# A nanobody against the phage terminase small subunit from Sphingomonadaceae

Target sequence: MMKTPYDAAMRIRRREIDTAQVAINIQINQLVQIESHHSDVDHTLAKEAEIAAGDHALSSHAYMERMRMLRERLAAERDEADVRLGRLRTTALAAYGDFKAIESAADTYRDDETRKAANGEQGHMDDMAATAVVRRLRRWG

Starting nanobody, numbered sequentially along the chain: QVQLVESGGGLVQAEGSLRLSCLVSGDFFFLFNPGWYRQAPGKQREFVARITGFYKLIYADSVRGRFTISKDNSKKTLYLQMGSLQPEDTAVYYCRLTFFGTYWGQGTQVTVSS

Structure prediction before any mutation:
């Protein structure tokens, strides 16, 4: 493929997008782990609430409070992860938009250079064709 | 240039399960907001499920709890796991991507017999 003045800029933007994809995948994995742990804690609290409703359990009070605090912390971690994921996506979208704009400019540059080469080659080919026409006429005539 | 190819449709008995796949060609699949739509004969195309830009899962009420949407960014594949299928789920299912335009697949037929 023909080199263009835009190639370096395209590589930079492509690298930014690829880097963001890796970071997004890591953040998604962390979010899945947070959600799984939050779900486990929710289940624990629901089961302990059923036990408490059927019988008073003095020894479980501190445990349940610790689990409520953990759930609150996990919800905060989830919210923070959502914010980070949103920022990463915004960065990736901006880089993608830039990449597509630069790609379009590179395509235009290639088309222009191909036309210039064809026009120069067409002029050369017109000269060669005129010579060939003269040769052909002698042969036919 | 983005192309979508659905697969996994077919004939299945009521209460059965199917898994649809949509393979996406092209770069940067992870940026697209993918979804599934369906169209039963003589009806308008209707929303089934989608994944938002913030990776949240949205379902139509008619499929909530029975269908699960997911994607694999590395395989550039969108999935729809369909469980507890009923005859009213019979339709052509379409993969859709939105981001700098809208892209549709050709569709895959799902037929649920009673």
């Amino acid at each position: 493929m023909m080199k263009t003045p835009y190639d370096a800029a395209m590589r930079i933007r492509r690298r930014e997008i690829d880097t963001a994809q890796v970071a997004i995948n890591i953040q998604i994995n962390q979010l899945v782990q947070i959600e799984s742990h939050h779900s486990d804690v929710d289940h624990t609290l629901a089961k302990e609430a059923e036990i408490a409703a059927g019988d008073h359990a003095l020894s479980s009070h501190a445990y349940m409070e610790r689990m409520r605090m953990l759930r609150e912390r996990l919800a905060a971690e989830r919210d923070e992860a959502d914010v980070r994921l949103g920022r990463l996506r915004t960065t990736a979208l901006a880089a993608y938009g830039d990449f597509k704009a630069i790609e379009s400019a590179a395509d235009t540059y290639r088309d222009d250079e191909t036309r210039k080469a064809a026009n120069g080659e067409q002029g050369h080919m017109d000269d060669m064709a005129a010579t060939a026409v003269v040769r052909r006429l002698r042969r036919w005539g | 240039q983005v192309q979508l190819v659905e697969s996994g449709g077919g004939l299945v008995q009521a209460e059965g399960s199917l898994r649809l796949s949509c393979l996406v060609s092209g770069d940067f699949f992870f940026l697209f907001n993918p979804g599934w739509y369906r169209q039963a004969p003589g009806k308008q195309r209707e929303f089934v499920a989608r994944i938002t830009g913030f990776y949240k899962l949205i379902y139509a009420d008619s499929v909530r709890g029975r269908f699960t949407i997911s994607k694999d960014n590395s395989k550039k594949t969108l999935y729809l796991q369909m469980g507890s299928l009923q005859p009213e789920d019979t339709a052509v299912y379409y993969c859709r991507l939105t981001f700098f335009g809208t892209y549709w697949g050709q569709g895959t037929q799902v037929t649920v017999s009673s």

Every structure and outcome described here was predicted by computation rather than measured.

## Step 1: F28P, G53Y and Y55R

The bottom line on F28P, G53Y and Y55R was far poorer predicted binding than for the starting design. The binder's Phe28, in CDR1, had rested against target Arg14, Ile17, Tyr96 and Phe99. In CDR2, the Gly53 backbone had hydrogen-bonded to target Arg89, while Tyr55 had covered target Ile28 and Leu85.

The variant could not be placed reliably on the target, so any explanation is an inference. Proline may have removed aromatic surface and constrained the loop, while arginine brought charge to a nonpolar patch.

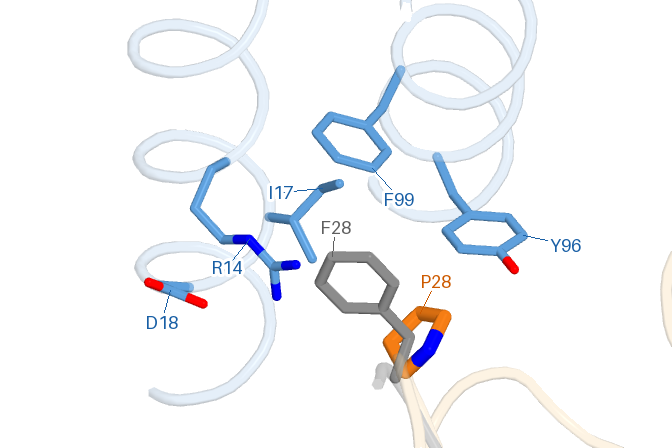
F28P, with the old side chain in gray, the new one in orange, and target Arg14, Ile17, Tyr96 and Phe99 in blue. Each close-up shows one of several predicted models, with close polar atoms joined by dashes; the description keeps to bonds found in a majority of the models.

## Step 2: F30Q, F32V and N33I

The F30Q, F32V and N33I variant was predicted to bind less tightly than the starting design, still the best design so far. Binder Phe30 had lain along target Ile17, Gln21, Ile24 and Ala92, Phe32 had only grazed target Tyr96, and Asn33 had hydrogen-bonded to target Arg89.

No dependable model of the new complex emerged. Glutamine is a poor match for isoleucines, and the isoleucine side chain cannot form hydrogen bonds, so both packing and polar contact may have suffered.

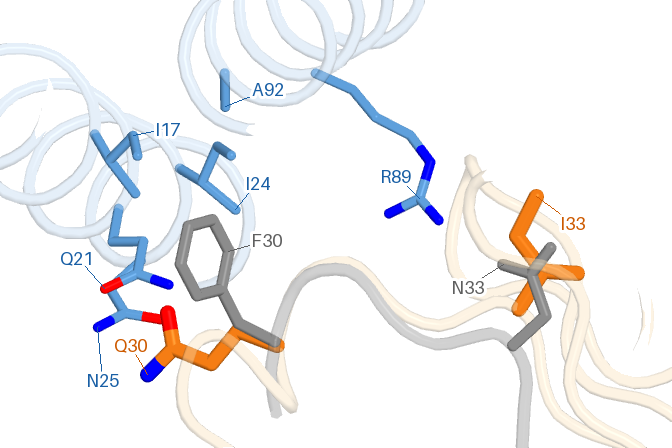
F30Q and N33I beside target Ile17, Gln21, Ile24 and Arg89.

## Step 3: F28M and L31W

After F28M and L31W, modelled binding deteriorated sharply. Binder Leu31 had played two roles: its backbone had hydrogen-bonded to target Arg89, and its side chain had nestled among target Ala92, Leu93 and Tyr96.

The new contacts were uncertain. Tryptophan may have been too bulky for leucine's place, and flexible methionine, although hydrophobic, lacked the flat face that Phe28 had offered the target's aromatic residues.

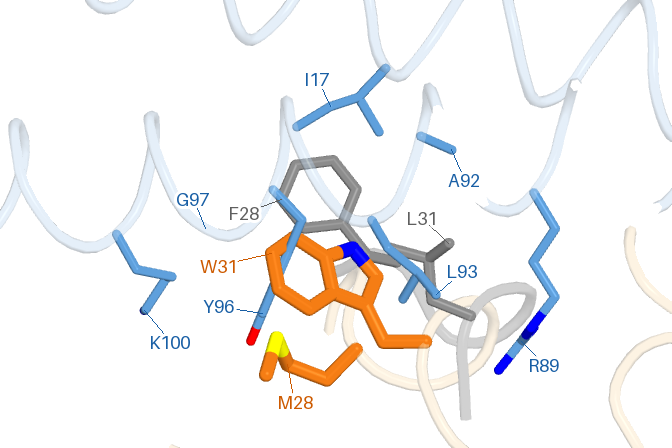
L31W and F28M, overlaid on the earlier design's pose, near target Ile17, Arg89, Leu93 and Tyr96.

## Step 4: N33S, G53F and Y55G

With N33S, G53F and Y55G, predicted affinity diminished relative to the starting design. Binder Asn33 and Gly53 had both hydrogen-bonded to target Arg89, and Tyr55 had leaned on target Ile28 and Leu85.

The variant's position remained unresolved. Serine may have been too short to reach the arginine and phenylalanine may have crowded it, while glycine left no side chain to cover the nonpolar patch.

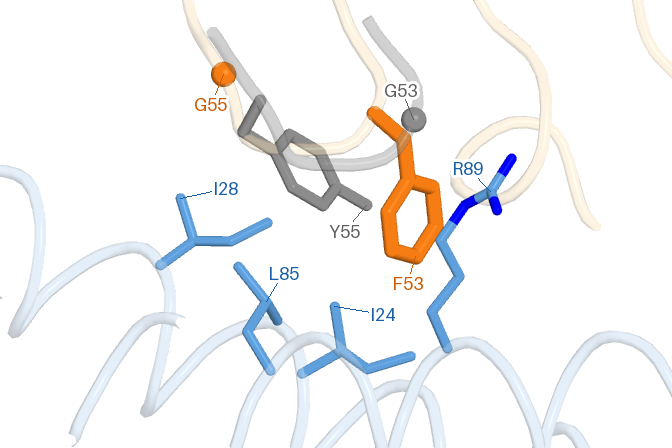
G53F and Y55G with target Ile24, Ile28, Leu85 and Arg89.

## Step 5: L31F, G53A and F99T

For L31F, G53A and F99T, the computed verdict was poorer binding. The binder's own Phe99, in CDR3, had joined Leu31 against target Leu93 and Tyr96, while Gly53 had engaged target Arg89.

No trustworthy structure showed what replaced these contacts. Small, polar threonine probably supplied less hydrophobic surface, and a rigid ring at position 31 or an added methyl at position 53 could also have disturbed the fit.

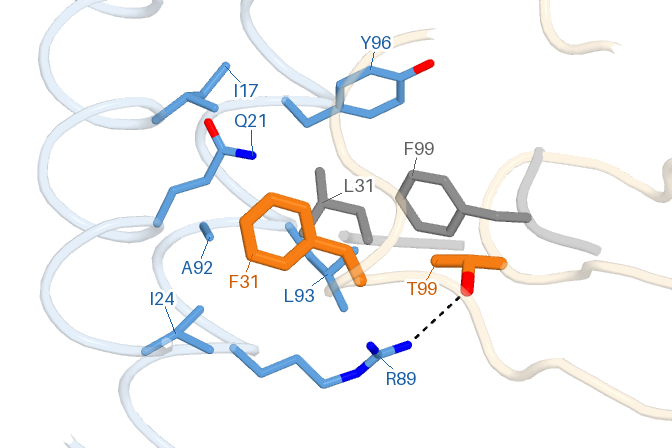
L31F and F99T near target Arg89, Ala92, Leu93 and Tyr96.

## Step 6: D27Q and F30Q

Taken as a pair, D27Q and F30Q were expected to leave the nanobody bound much less tightly than the starting design. Binder Asp27 had formed a salt bridge with target Arg14, which neutral glutamine could not reproduce. Phe30 again lost the ring that had met target Ile17 and Ile24. The binding geometry was unclear, and the two costs could not be separated.

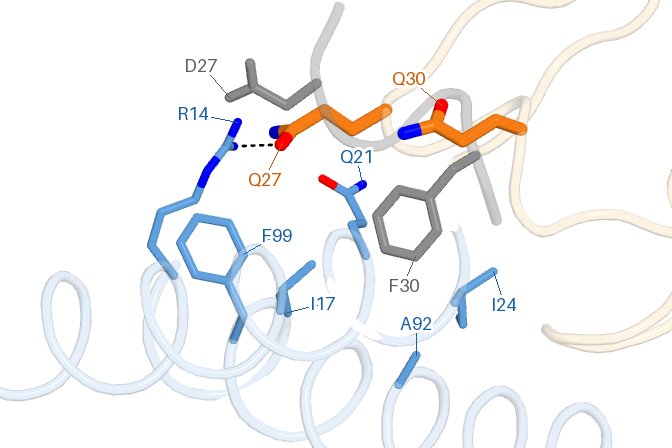
F30Q and D27Q alongside target Arg14, Ile17, Gln21 and Ile24.

## Step 7: D27E, F30K and L31Y

Following D27E, F30K and L31Y, predicted binding fell steeply. Glutamate preserved the charge that binder Asp27 had paired with target Arg14, though on a longer arm. Lysine put a charge where Phe30 had met the target's isoleucines, and tyrosine added bulk where Leu31 had adjoined target Ala92. These last two seemed the likelier causes, but no reliable complex was available to check.

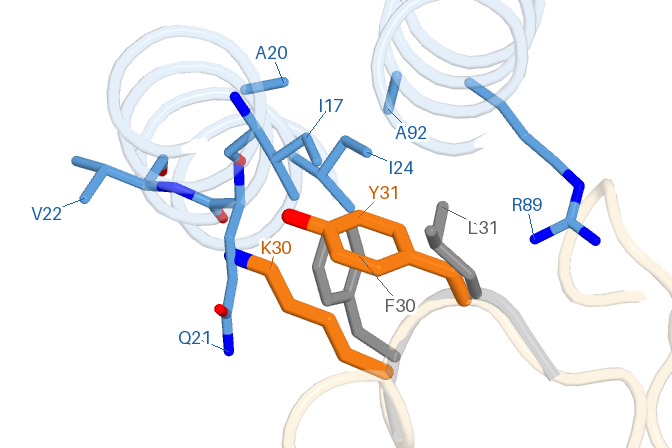
L31Y and F30K, superimposed on the earlier design's pose, with target Ile17, Ile24, Arg89 and Ala92.

## Step 8: F30V, F32P and G53L

F30V, F32P and G53L left computed affinity greatly diminished. Valine kept binder position 30 nonpolar but probably could not span target Ile17 to Ile24 as phenylalanine had. Phe32 had made little contact, so any harm from proline more likely came through loop shape. Leucine may have obstructed the backbone's approach to target Arg89, although the variant's placement was uncertain.

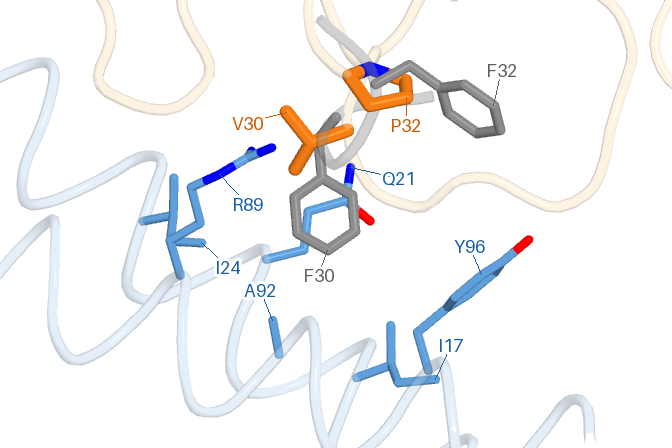
F30V and F32P, laid onto the earlier design's pose, near target Ile17, Ile24 and Tyr96.

## Step 9: F30E, L31I and F54S

The net prediction for F30E, L31I and F54S was much poorer binding. Binder Phe54 had lain over target Gly86, where the absence of a side chain lets a ring come close to the helix.

Modelling did not settle on a new arrangement. Serine presumably gave up that cover, glutamate brought charge to the largely nonpolar site of Phe30, and isoleucine's branching may have fitted target Leu93 and Tyr96 less well.

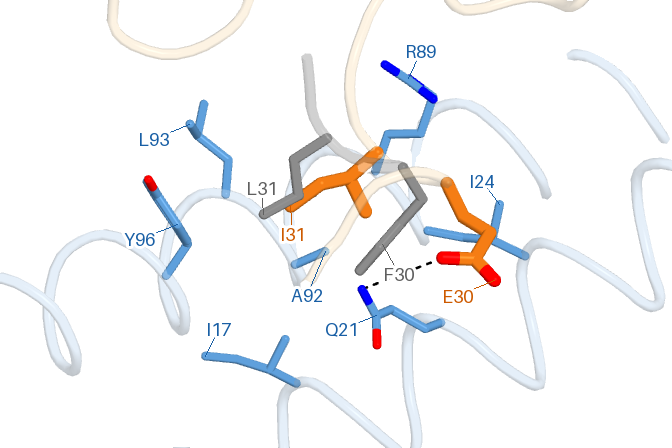
L31I and F30E among target Ile17, Ile24, Ala92, Leu93 and Tyr96.

## Step 10: F28Q, F30W and L31W

The variant carrying F28Q, F30W and L31W was predicted to hold the target far less tightly than the starting design. The original CDR1 residues had together covered a surface including target Ile17, Ile24, Leu93 and Tyr96. Their replacements could not be located with confidence, but the result suggested that extra bulk at positions 30 and 31 did not make up for the ring lost at position 28.

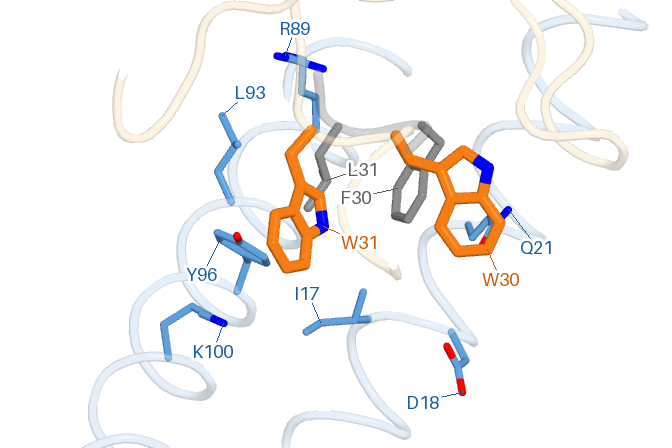
L31W and F30W, overlaid on the earlier design's pose, beside target Ile17, Gln21, Leu93 and Tyr96.

## Step 11: F54Y and F100V

After F54Y and F100V, modelled binding improved. Binder Tyr54 lay over target Gly86 as phenylalanine had, keeping the ring while adding a hydroxyl. Binder Phe100 had touched target Tyr96, whereas Val100 made no persistent contact. The backbone hydrogen bond from Gly53 to target Arg89 also disappeared.

These contacts did not explain the gain, and neither mutation was tested alone. Both were carried forward in the new best design so far.

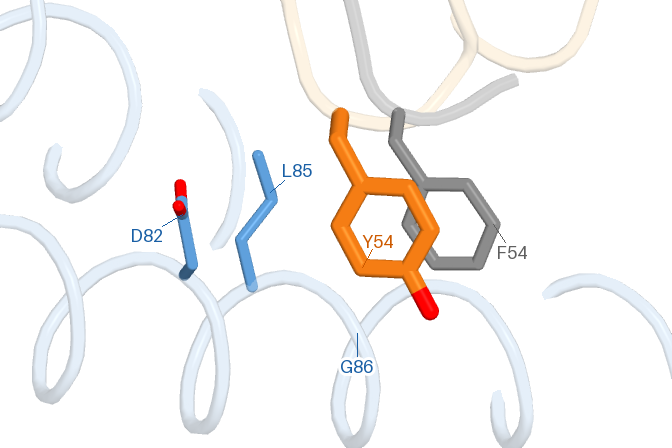
F54Y with target Asp82, Leu85 and Gly86.

## Step 12: F28N and G53E

With F28N and G53E, predicted affinity dropped far below that of the step 11 design. Small, polar asparagine replaced the binder ring that had met target Arg14, Ile17, Tyr96 and Phe99. Gly53 had by now only skimmed target Leu85 and Arg89. Glutamate might in principle have paired with that arginine, but no credible model supported such a bridge.

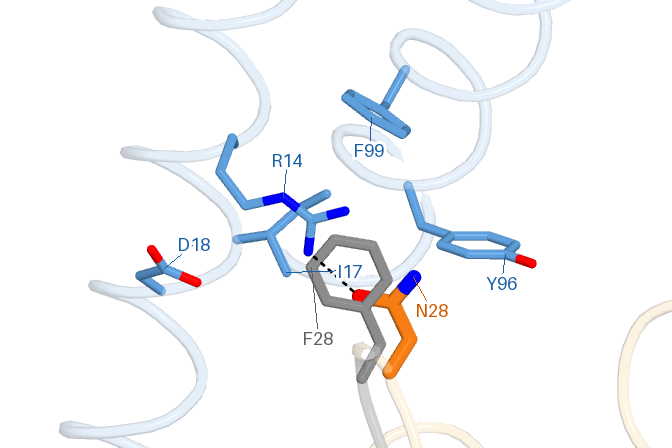
F28N near target Arg14, Ile17, Tyr96 and Phe99.

## Step 13: F28Q and F30Y

Together, F28Q and F30Y were expected to give much weaker binding than the best design so far. Glutamine again removed the binder's aromatic contact with target Tyr96 and Phe99. Tyrosine retained a ring at position 30, but its hydroxyl may have been costly to bury near target Ile17 and Ile24. With the geometry unresolved and both residues changed, tyrosine's own effect remained unknown.

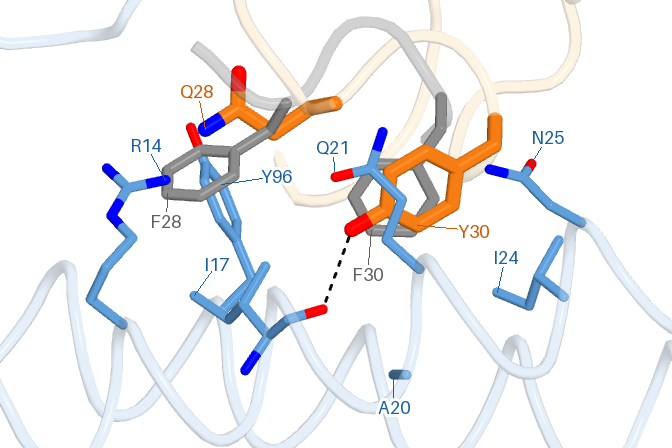
F30Y and F28Q beside target Arg14, Ile17, Gln21, Ile24 and Tyr96.

## Step 14: P34A, T98V and F99L

The bottom line on P34A, T98V and F99L was greatly improved predicted binding over the step 11 design. There, binder Phe99 had rested on target Leu93; Leu99 instead met target Tyr96. The Gly53 backbone regained its hydrogen bond to target Arg89, and Tyr54 now also lay against that arginine. Meanwhile, binder Asn33 lost its bond to Arg89, and Leu31 lost contact with target Ala92.

Binder positions 34 and 98 had no lasting target contact before or after, so any contribution was probably indirect, perhaps by letting CDR1 and CDR3 settle differently. No single mutation could be credited, and all three were carried forward.

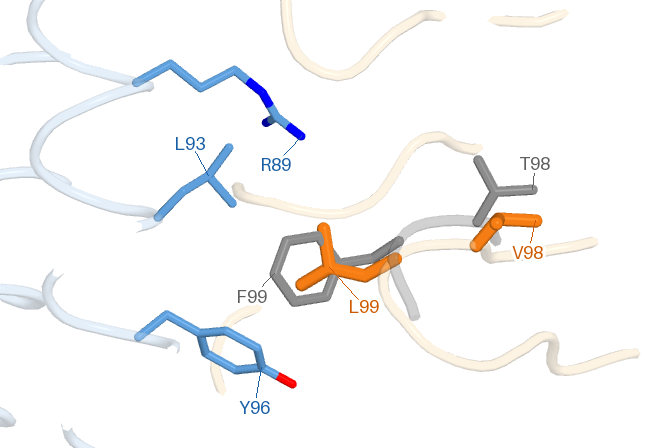
F99L and T98V with target Arg89, Leu93 and Tyr96.

## Step 15: L31Q, Y54F and L99F

After L31Q, Y54F and L99F, computed binding deteriorated severely relative to the step 14 design. Binder Leu31 had contacted target Arg89, Leu93 and Tyr96, Tyr54 had covered target Gly86 and Arg89, and Leu99 had adjoined target Tyr96.

The variant yielded no dependable complex. Polar glutamine in leucine's hydrophobic site was a plausible cause, but restoring the two original phenylalanines may also have undone earlier gains.

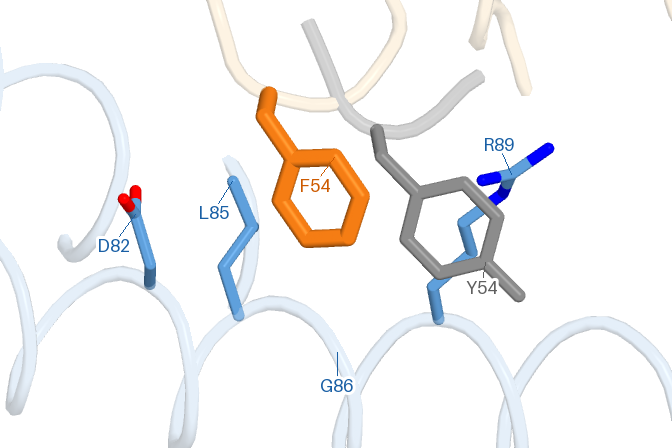
Y54F alongside target Asp82, Leu85, Gly86 and Arg89.

## The resulting design

The best design overall came from step 14 and carried P34A, F54Y, T98V, F99L and F100V. It was predicted to bind far better than the starting design, with moderate confidence in the modelled interface.

Final sequence: QVQLVESGGGLVQAEGSLRLSCLVSGDFFFLFNAGWYRQAPGKQREFVARITGYYKLIYADSVRGRFTISKDNSKKTLYLQMGSLQPEDTAVYYCRLVLVGTYWGQGTQVTVSS

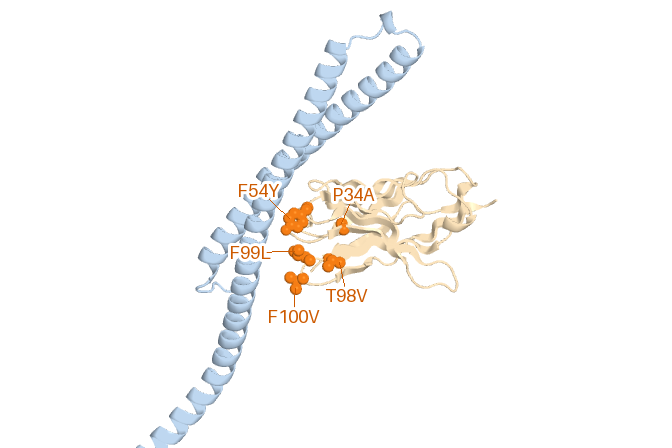
The whole final complex, with the target in pale blue, the binder in pale orange and side chains that differ from the start as orange spheres.

## What this target wants from a binder

The predictions favored a hydrophobic CDR1 against the target's helices: Phe28 on target Arg14, Ile17, Tyr96 and Phe99, Phe30 on target Ile17, Gln21 and Ile24, and Leu31 on target Leu93 and Tyr96. Aromatic CDR2 residues extended this surface, with Tyr54 over target Gly86 and Arg89, and Tyr55 against target Ile24, Ile28 and Leu85. In CDR3, the favored design had aliphatic residues at positions 98 to 100, of which only Leu99 steadily touched the target.

Polar contacts completed the modelled interface. Binder Asp27 and Lys56 supplied charges complementary to target Arg14 and Asp82, the backbones of Leu31 and Gly53 hydrogen-bonded to target Arg89, and framework Asn73 bonded to target Asn25.

The predictions disfavored every variant that altered binder Phe28, Phe30 or Leu31, or gave Gly53 a side chain. Because mutations always came in groups, these are patterns rather than isolated effects. They argue for keeping those four residues and avoiding charge, polarity or changes of size at their positions.